# Designing a nanobody against a GST C-terminal domain-containing protein

The target is a GST C-terminal domain-containing protein from Gammaproteobacteria.

Target sequence, possibly a single domain: MVDGELVVTESAAIINYLASKVADRQLKPVDGTPLRAKYDEMCFFLLCELEQPLWTAAKHKFALAEEYRVPEILTKTVAHEFHRAQTALLLLLEKRQFAVGDSFTMADIILTHTINWAQKFEFDVEEKLLKYRDRTIERPAYARAQQKIAASS

Starting nanobody, numbered sequentially rather than by an antibody scheme: QVQLVESGGGLVQAGGSLKVSCAASGRTISGYSMAWFRQAPGKEREFVSGILILGNTYYADSVKGRFTISRDNTKNTVSLQMDSLKPEDTAVYYCAAINVLFIFKGEPKLYDYWGQGTQVTVSS

Predicted starting complex, target first:
């Protein structure tokens, strides 16, 4: 049974759509700039590389019908892929305090969400990423961004 | 550390309305997706409604069109307006918080914080 019992419903693509709908430059860099290209690169990496092992984990933990689950992959393929994605992410982040550039964007919200998700699924998360998450959730910009998006809905 | 306290439960006749609220303390709920669950005697805790960090709302099929979830980040509260109440809505209603962008309808154990619950009783 794959319907609404075990639902992971929102993708970061929907989150980016909502940010664009608000037309708030503080959440999304200006179109056609080098910073926007870096923002798009980070968002695609987060969705395609970092998040995908967590979706696979959700499938084998509870979202697939039981006959299709292979829980043994959680400590093998999934754990390996998540570790590899974190290594690549740390290279993309370099020494920056934000996911992209020098200011808070929707990419910081997506990355924070993905780190929290990984912890809930009990995967090992690199200490630098945990420290990044702790700083991010304390930023006033984090709270303001969530309020702006909620108000536009 | 977030502490959640529900209020507003009570006894109401079928067809009536009731509003339950969940007040949070310790931290602002703006960083949390929030959900209401309910548990009738002898049954498992079931999802009722959720409101994501980003404001999207979700409802169990059994309550769609009758219940409305809302949040007020300035008051640090989440509320559930329950209209057209039925006897089968009788349950203890729990508020829960989780620090990701979605809710897990079937996985109560993934939620970080839970309230103690408030009783809603709908008489026929």
């Amino acid at each position: 049974m794959v319907d609404g019992e075990l639902v992971v419903t929102e993708s970061a693509a929907i989150i980016n759509y909502l940010a664009s709908k608000v037309a708030d430059r503080q959440l999304k860099p200006v179109d056609g700039t080098p910073l926007r290209a870096k923002y798009d690169e980070m968002c695609f990496f987060l969705l395609c590389e970092l998040e995908q092992p967590l979706w696979t984990a959700a499938k084998h933990k509870f979202a697939l019908a039981e006959e299709y689950r292979v829980p043994e992959i959680l400590t093998k393929t999934v754990a390996h892929e998540f570790h590899r994605a974190q290594t690549a992410l740390l290279l993309l982040l370099e020494k920056r305090q934000f996911a992209v550039g020098d200011s808070f964007t929707m990419a910081d919200i997506i990355l924070t969400h993905t780190i929290n998700w990984a912890q809930k699924f009990e995967f090992d998360v690199e200490e630098k990423l945990l420290k990044y998450r702790d700083r991010t959730i304390e930023r006033p910009a984090y709270a303001r961004a969530q309020q702006k998006i909620a108000a536009s809905s | 550390q977030v502490q959640l306290v529900e209020s507003g439960g009570g006894l109401v006749q079928a067809g009536g309305s009731l509003k339950v609220s969940c007040a949070a303390s310790g931290r602002t709920i703006s960083g949390y997706s929030m959900a209401w669950f309910r548990q009738a005697p002898g049954k498992e805790r079931e999802f009722v409604s959720g409101i994501l960090i980003l404001g999207n709302t979700y409802y169990a099929d059994s309550v769609k069109g009758r219940f409305t979830i809302s949040r007020d980040n300035t008051k640090n509260t989440v509320s559930l307006q329950m209209d057209s109440l039925k006897p089968e809505d009788t349950a203890v209603y729990y508020c829960a918080a989780i620090n990701v962008l979605f809710i897990f309808k079937g996985e109560p154990k993934l939620y970080d914080y839970w309230g103690q619950g408030t009783q809603v009783t709908v008489s026929s």

Every structure and every effect on binding described here is a computational prediction, not a measurement.

## Step 1: p.Ser30Ile and p.Tyr58Glu

The p.Ser30Ile, p.Tyr58Glu variant is predicted to bring neither gain nor loss, so the starting design remains the incumbent, our best so far.

In CDR1, Ser30 makes a backbone hydrogen bond to target Gln146, whereas isoleucine lies against Gln146 and Gln147. In CDR2, Tyr58 rests on target Thr9, whereas glutamate puts a negative charge near target Glu10. Added packing may offset that repulsion, though both changes could simply be minor.

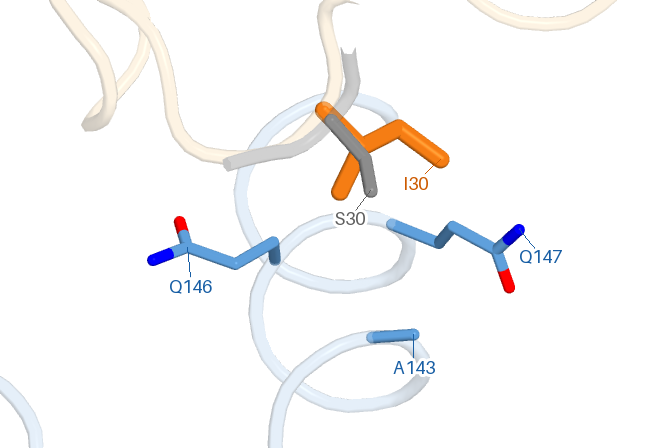
The p.Ser30Ile substitution near target Ala143, Gln146 and Gln147, with the old side chain gray, the new one orange and target residues blue. Here and below, any dashes link polar atoms that lie close in one sampled model; only those that persist from model to model count as bonds in the text.

## Step 2: p.Asn99Asp and p.Lys105Arg

For p.Asn99Asp with p.Lys105Arg, the predicted effect on binding is unfavorable, and the incumbent stays.

Asn99 in CDR3 hydrogen-bonds to target Asn116 and Lys120. Aspartate keeps hold of Asn116 and forms a salt bridge with Lys120, which looks attractive. However, Arg105 gives up the lysine's packing on target Val7 and only grazes Asp3. Binder Leu110 also loses its backbone hydrogen bond to Lys120, and Tyr58 leaves Thr9. These losses may outweigh the new salt bridge.

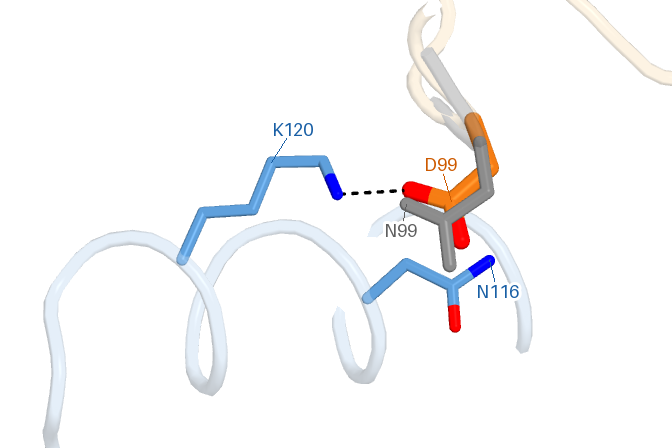
The p.Asn99Asp substitution beside target Asn116 and Lys120.

## Step 3: p.Ile53Asn and p.Leu110Asn

Together, p.Ile53Asn and p.Leu110Asn appear highly detrimental to predicted binding, and neither is kept.

In the incumbent, Ile53 of CDR2 leans on target Gln146, and Leu110 of CDR3 bonds through its backbone to target Lys120. The variant cannot be placed reliably, so we have no new contacts to read. Replacing two nonpolar side chains with amides plausibly removes useful hydrophobic surface.

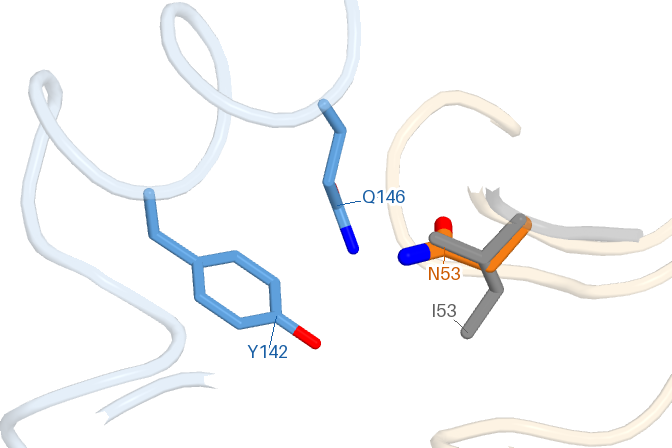
The p.Ile53Asn substitution, overlaid on the incumbent's pose, near target Tyr142 and Gln146.

## Step 4: p.Asn56Phe and p.Leu101Ile

The p.Asn56Phe, p.Leu101Ile variant is predicted to bind the target worse and is dropped.

Asn56 in CDR2 only brushes target Leu18, while phenylalanine finds Tyr17. In CDR3, Leu101 contacts target Ile15 and His113. Isoleucine keeps the packing and backbone hydrogen bond with His113 but misses Ile15, and binder Tyr58 again leaves Thr9. Isoleucine branches closer to the backbone than leucine, so its shape may fit less well between these helical residues.

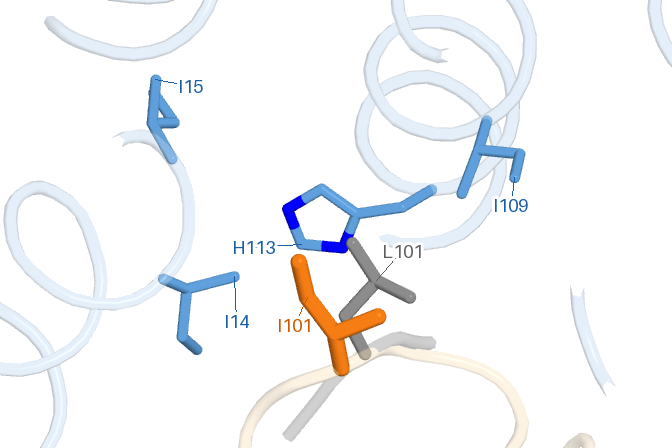
The p.Leu101Ile substitution among target Ile14, Ile15, Ile109 and His113.

## Step 5: p.Ser30Tyr and p.Ile98Arg

The computed effect of p.Ser30Tyr with p.Ile98Arg is strongly unfavorable, so the incumbent stands.

No dependable pose emerges. Ser30 normally bonds to target Gln146, and Ile98 of CDR3 lies against target Lys120. Arginine would put a positive charge next to that lysine, making repulsion a reasonable suspect. The bulky tyrosine could also contribute.

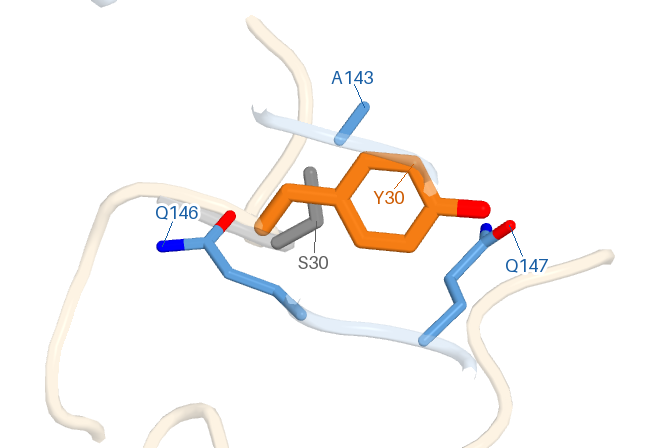
The p.Ser30Tyr substitution, overlaid on the incumbent's pose, near target Ala143, Gln146 and Gln147.

## Step 6: p.Gly31Leu, p.Asn99Ala and p.Leu110Tyr

The combination of p.Gly31Leu, p.Asn99Ala and p.Leu110Tyr appears very damaging to modelled binding and is discarded.

Gly31 in CDR1 lightly touches target Tyr142 and Gln146, where leucine may lack room. Alanine cannot reproduce the side-chain hydrogen bond from Asn99 to target Lys120, and tyrosine adds bulk and a hydroxyl at position 110, beside the same lysine. With the variant's placement uncertain, we cannot divide the blame.

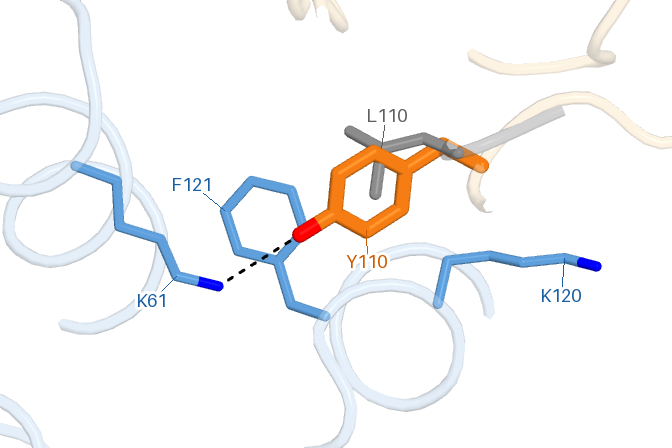
The p.Leu110Tyr substitution near target Lys61, Lys120 and Phe121.

## Step 7: p.Leu52Asn, p.Phe102Val and p.Glu107Trp

The p.Leu52Asn, p.Phe102Val, p.Glu107Trp variant is expected to bind worse and is not retained.

Position 52 in CDR2 has no stable target contact in either form. In CDR3, Phe102 spans target Val8, His113 and Trp117, whereas valine touches Trp55 and Trp117. Trp107 keeps the glutamate's contact with target Phe62 and adds Ala63.

The pose shifts. Some contacts form, including binder Phe104 with target Trp117, but Leu101 loses its backbone bond to His113 and Lys105 leaves Val7. The large ring at position 102 may help hold CDR3 in place.

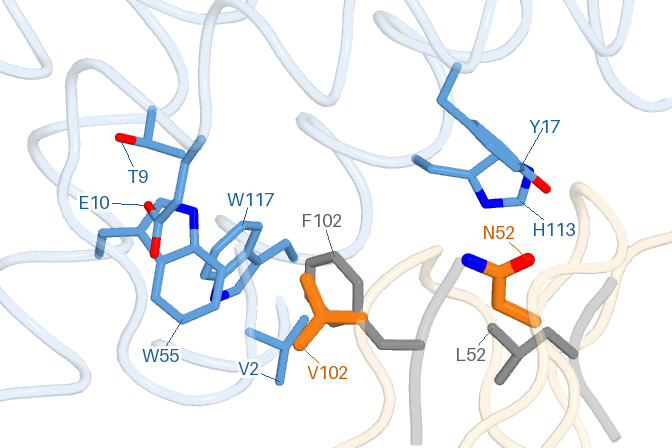
The p.Phe102Val and p.Leu52Asn substitutions, with target residues including Thr9, Trp55, His113 and Trp117.

## Step 8: p.Asn99Pro, p.Val100Tyr and p.Phe102Arg

For p.Asn99Pro, p.Val100Tyr and p.Phe102Arg together, the prediction is strongly unfavorable, and all are set aside.

No credible pose is found. In the incumbent, these CDR3 residues together cover target Val8, His113, Asn116, Trp117 and Lys120. Proline removes hydrogen-bonding groups, tyrosine is much larger than valine, and arginine brings charge to a largely nonpolar site. Any of these could disrupt the fit.

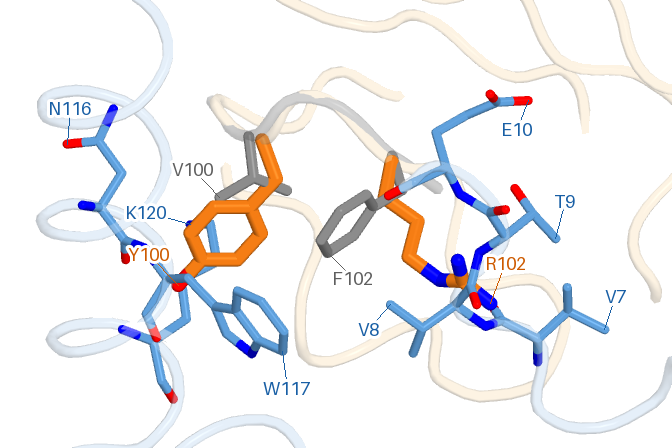
The p.Phe102Arg and p.Val100Tyr substitutions, overlaid on the incumbent's pose, with target residues including Val8, Asn116, Trp117 and Lys120.

## Step 9: p.Ser30Gly, p.Leu52Phe and p.Ile103Lys

The set p.Ser30Gly, p.Leu52Phe and p.Ile103Lys appears severely detrimental to predicted binding, leaving the incumbent unchanged.

Ser30 has its backbone bond to target Gln146, but Leu52 makes no lasting contact and Ile103 in CDR3 only skims target Val7. These sparse contacts do not explain the result, and the variant has no trustworthy pose to inspect.

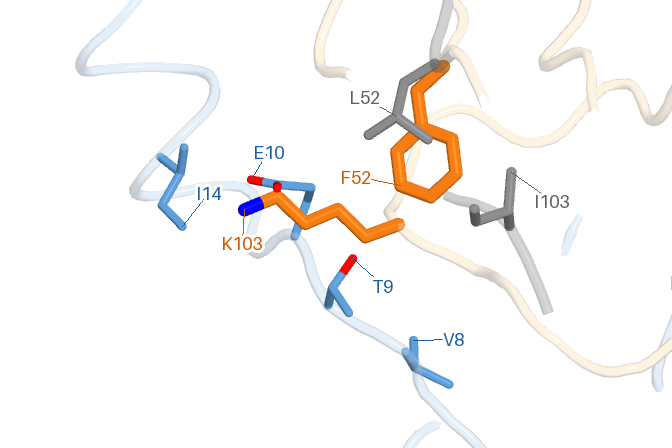
The p.Ile103Lys and p.Leu52Phe substitutions, overlaid on the incumbent's pose, near target Val8, Thr9, Glu10 and Ile14.

## Step 10: p.Asn56Asp, p.Val100Thr and p.Lys105Arg

The p.Asn56Asp, p.Val100Thr, p.Lys105Arg variant is predicted to bind far worse and is dropped.

Its position on the target is unresolved. Val100 normally nestles against target Asn116, Trp117 and Lys120. Threonine has a similar shape but replaces a methyl with a hydroxyl, which may be costly to bury. Aspartate also adds charge near target Leu18, and arginine may give up Val7, as in step 2.

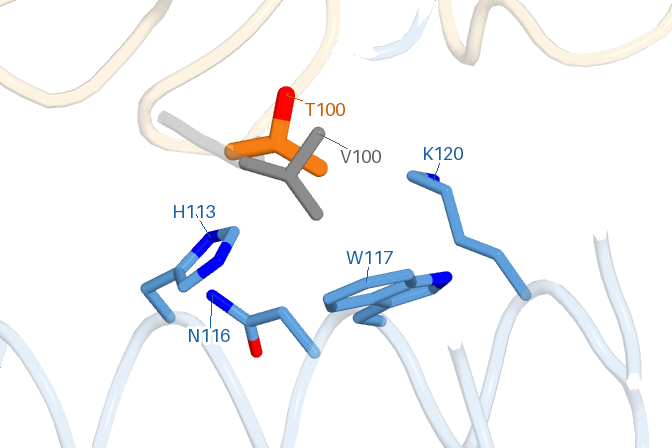
The p.Val100Thr substitution, overlaid on the incumbent's pose, among target His113, Asn116, Trp117 and Lys120.

## Step 11: p.Ile29Ser and p.Tyr32Phe

The computed effect of p.Ile29Ser with p.Tyr32Phe is favorable, and this variant becomes the incumbent.

Neither CDR1 position contacts the target consistently, before or after. Elsewhere, binder Leu110 gains packing against target Lys120, while Tyr58 loses Thr9. The contacts offer no direct explanation, although the substitutions may alter how the loops settle. Notice that the Thr9 contact, also lost in several poorer variants, seems dispensable.

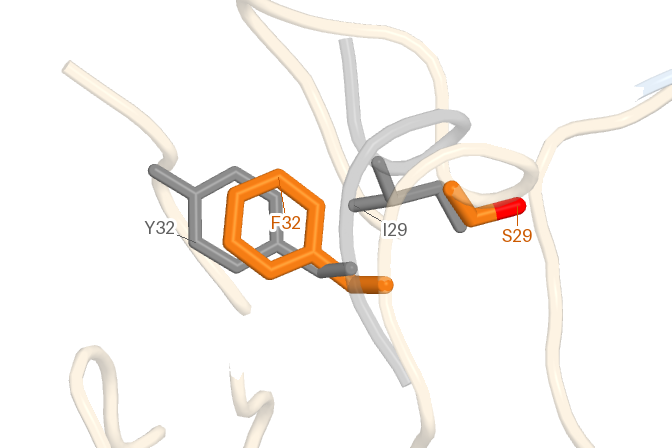
The p.Ile29Ser and p.Tyr32Phe substitutions, with no target residue close enough to be drawn.

## Step 12: p.Ile53Leu, p.Leu54Phe and p.Leu110Phe

Together, p.Ile53Leu, p.Leu54Phe and p.Leu110Phe appear beneficial to predicted binding. They join the step 11 substitutions in a new incumbent.

In the previous incumbent, Ile53 only grazes target Gln146 and Ala150, whereas leucine settles against Gln146 and Ile149. Position 54 keeps target Leu18 and Ile149 while exchanging Ile14 for Ile15. Phe110 preserves leucine's packing and backbone bond with target Lys120 and also reaches Phe62 and Phe121. In addition, binder Arg27 gains a salt bridge with target Glu138, and Gly31 a backbone hydrogen bond to Gln146.

Fuller coverage of two hydrophobic patches is a plausible cause, but no single substitution can take the credit. Tyrosine at position 110 belonged to a much poorer variant in step 6, which may reflect its hydroxyl or its companion substitutions.

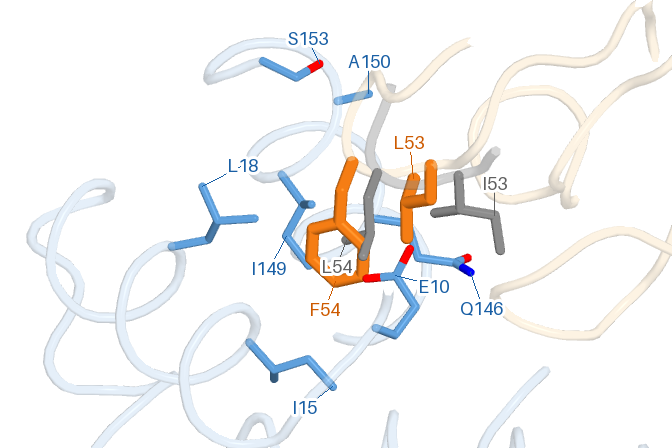
The p.Leu54Phe and p.Ile53Leu substitutions, with target residues including Ile15, Leu18, Gln146 and Ile149.

## Step 13: p.Gly31Ser and p.Ile98Tyr

The p.Gly31Ser, p.Ile98Tyr variant is expected to bind far worse than the new incumbent and is rejected.

It has no reliable pose. Gly31 now bonds through its backbone to target Gln146, and even a small side chain might hinder that close approach. Tyrosine may also fit poorly where Ile98 meets target Lys120. Since it is uncharged, repulsion cannot be a general explanation for trouble at position 98.

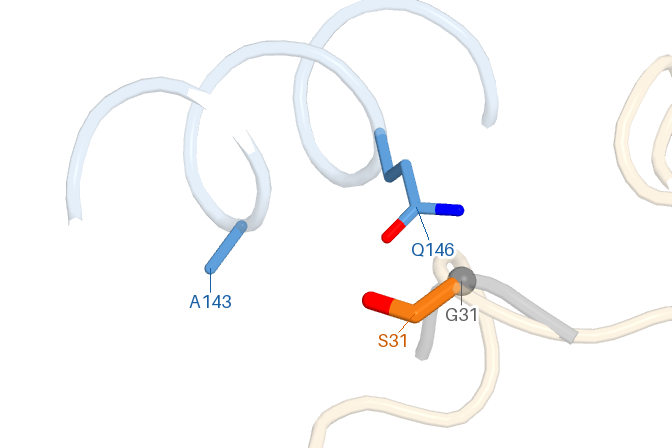
The p.Gly31Ser substitution, overlaid on the incumbent's pose, near target Ala143 and Gln146.

## Step 14: p.Leu52Asn and p.Asn56Ile

For p.Leu52Asn with p.Asn56Ile, the modelled effect is unfavorable, and the incumbent holds.

Both original CDR2 residues only brush target Thr9. Asn52 makes no persistent contact, and Ile56 just reaches target Ile14. The clearer losses lie elsewhere: binder Leu53 leaves target Ile149, framework Arg71 loses its hydrogen bond to Ser153, and Ile103 loses its backbone pairing with Val7. These peripheral positions may support the residues that make the contacts.

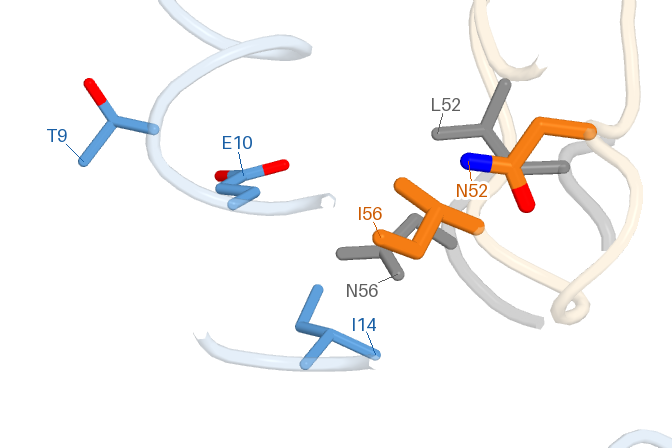
The p.Asn56Ile and p.Leu52Asn substitutions near target Thr9, Glu10 and Ile14.

## Step 15: p.Gly31Ile and p.Val100Thr

The pair p.Gly31Ile and p.Val100Thr appears highly detrimental to computed binding and is not carried forward.

Ile31 keeps the backbone bond to target Gln146. Thr100 still touches target Asn116, Trp117 and Lys120, but loses the contact valine has with His113 in the incumbent. The pose shifts, taking binder Phe104 off target Phe62 and Phe121 and breaking the bond from Arg71 to Ser153. Added bulk at position 31, polarity at position 100, or both may displace the nanobody.

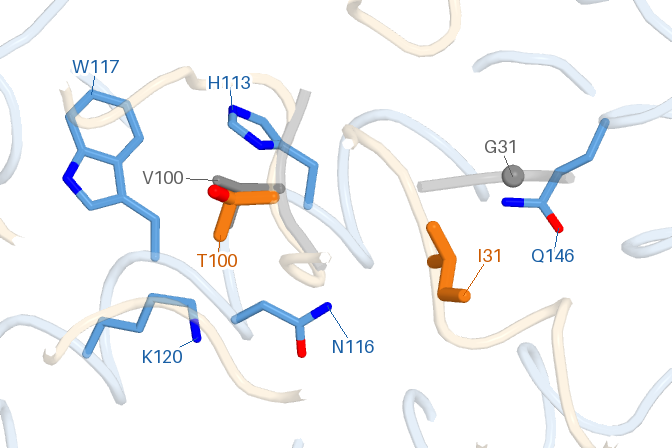
The p.Val100Thr and p.Gly31Ile substitutions with target His113, Asn116, Trp117, Lys120 and Gln146.

## Step 16: p.Ser33Thr, p.Asn56Ile and p.Lys109Glu

The p.Ser33Thr, p.Asn56Ile, p.Lys109Glu variant is predicted to bind far worse and is dropped.

Ser33 in CDR1 and Lys109 in CDR3 have no regular target contact, and Asn56 only grazes target Thr9. The variant cannot be positioned with confidence, and the old contacts do not tell us why.

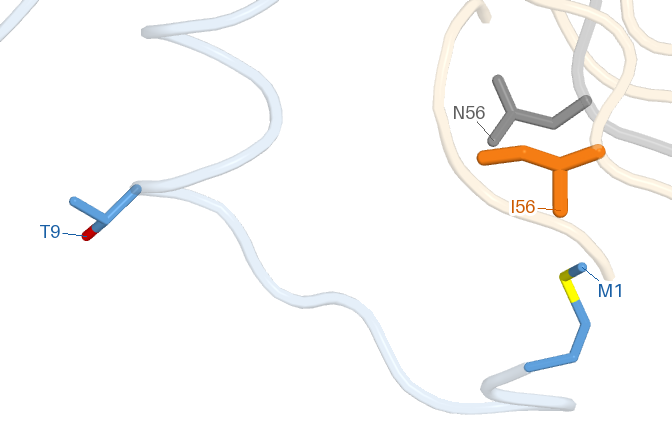
The p.Asn56Ile substitution near target Met1 and Thr9.

## The final design and what this target wants

The best design is the step 12 incumbent, carrying p.Ile29Ser, p.Tyr32Phe, p.Ile53Leu, p.Leu54Phe and p.Leu110Phe. It is predicted to bind far better than the start, with moderate confidence in the modelled interface.

Final sequence: QVQLVESGGGLVQAGGSLKVSCAASGRTSSGFSMAWFRQAPGKEREFVSGILLFGNTYYADSVKGRFTISRDNTKNTVSLQMDSLKPEDTAVYYCAAINVLFIFKGEPKFYDYWGQGTQVTVSS

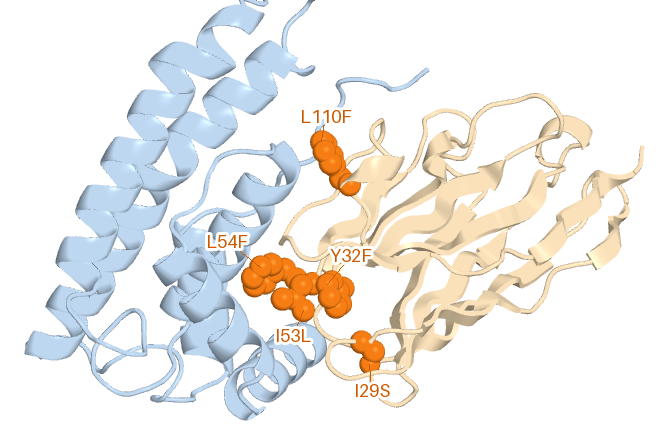
The whole final complex, with the target pale blue, the binder pale orange and the side chains that differ from the start as orange spheres.

Every step changes several residues, so preferences at single positions remain inferences. The predictions favor a largely hydrophobic CDR3, with Val100, Leu101 and Phe102 against the target helix bearing His113 and Trp117, and aromatic rings at binder positions 104 and 110 against target Phe62 and Phe121. Target Lys120 is a hub, met by packing from Ile98, hydrogen bonds from Asn99 and the Phe110 backbone, and a salt bridge from Asp112. Binder residues 103 and 105 pair their backbones with target Val7 and Glu5.

A second patch, formed by target Ile15, Leu18, Gln146 and Ile149, suits nonpolar Leu53 and Phe54 in CDR2. Around it, the predictions favor keeping the small Gly31 at target Gln146, the positive Arg27 at Glu138, and framework Arg71 and Asn73 hydrogen-bonded to Ser153 and Ala150.

They argue against polar or charged replacements at binder positions 53, 100 and 102, against shrinking Phe102, and against enlarging Gly31 or Ile98. They also advise caution at positions 52 and 56, where every variant tried is predicted to bind worse even though the original residues hardly meet the target.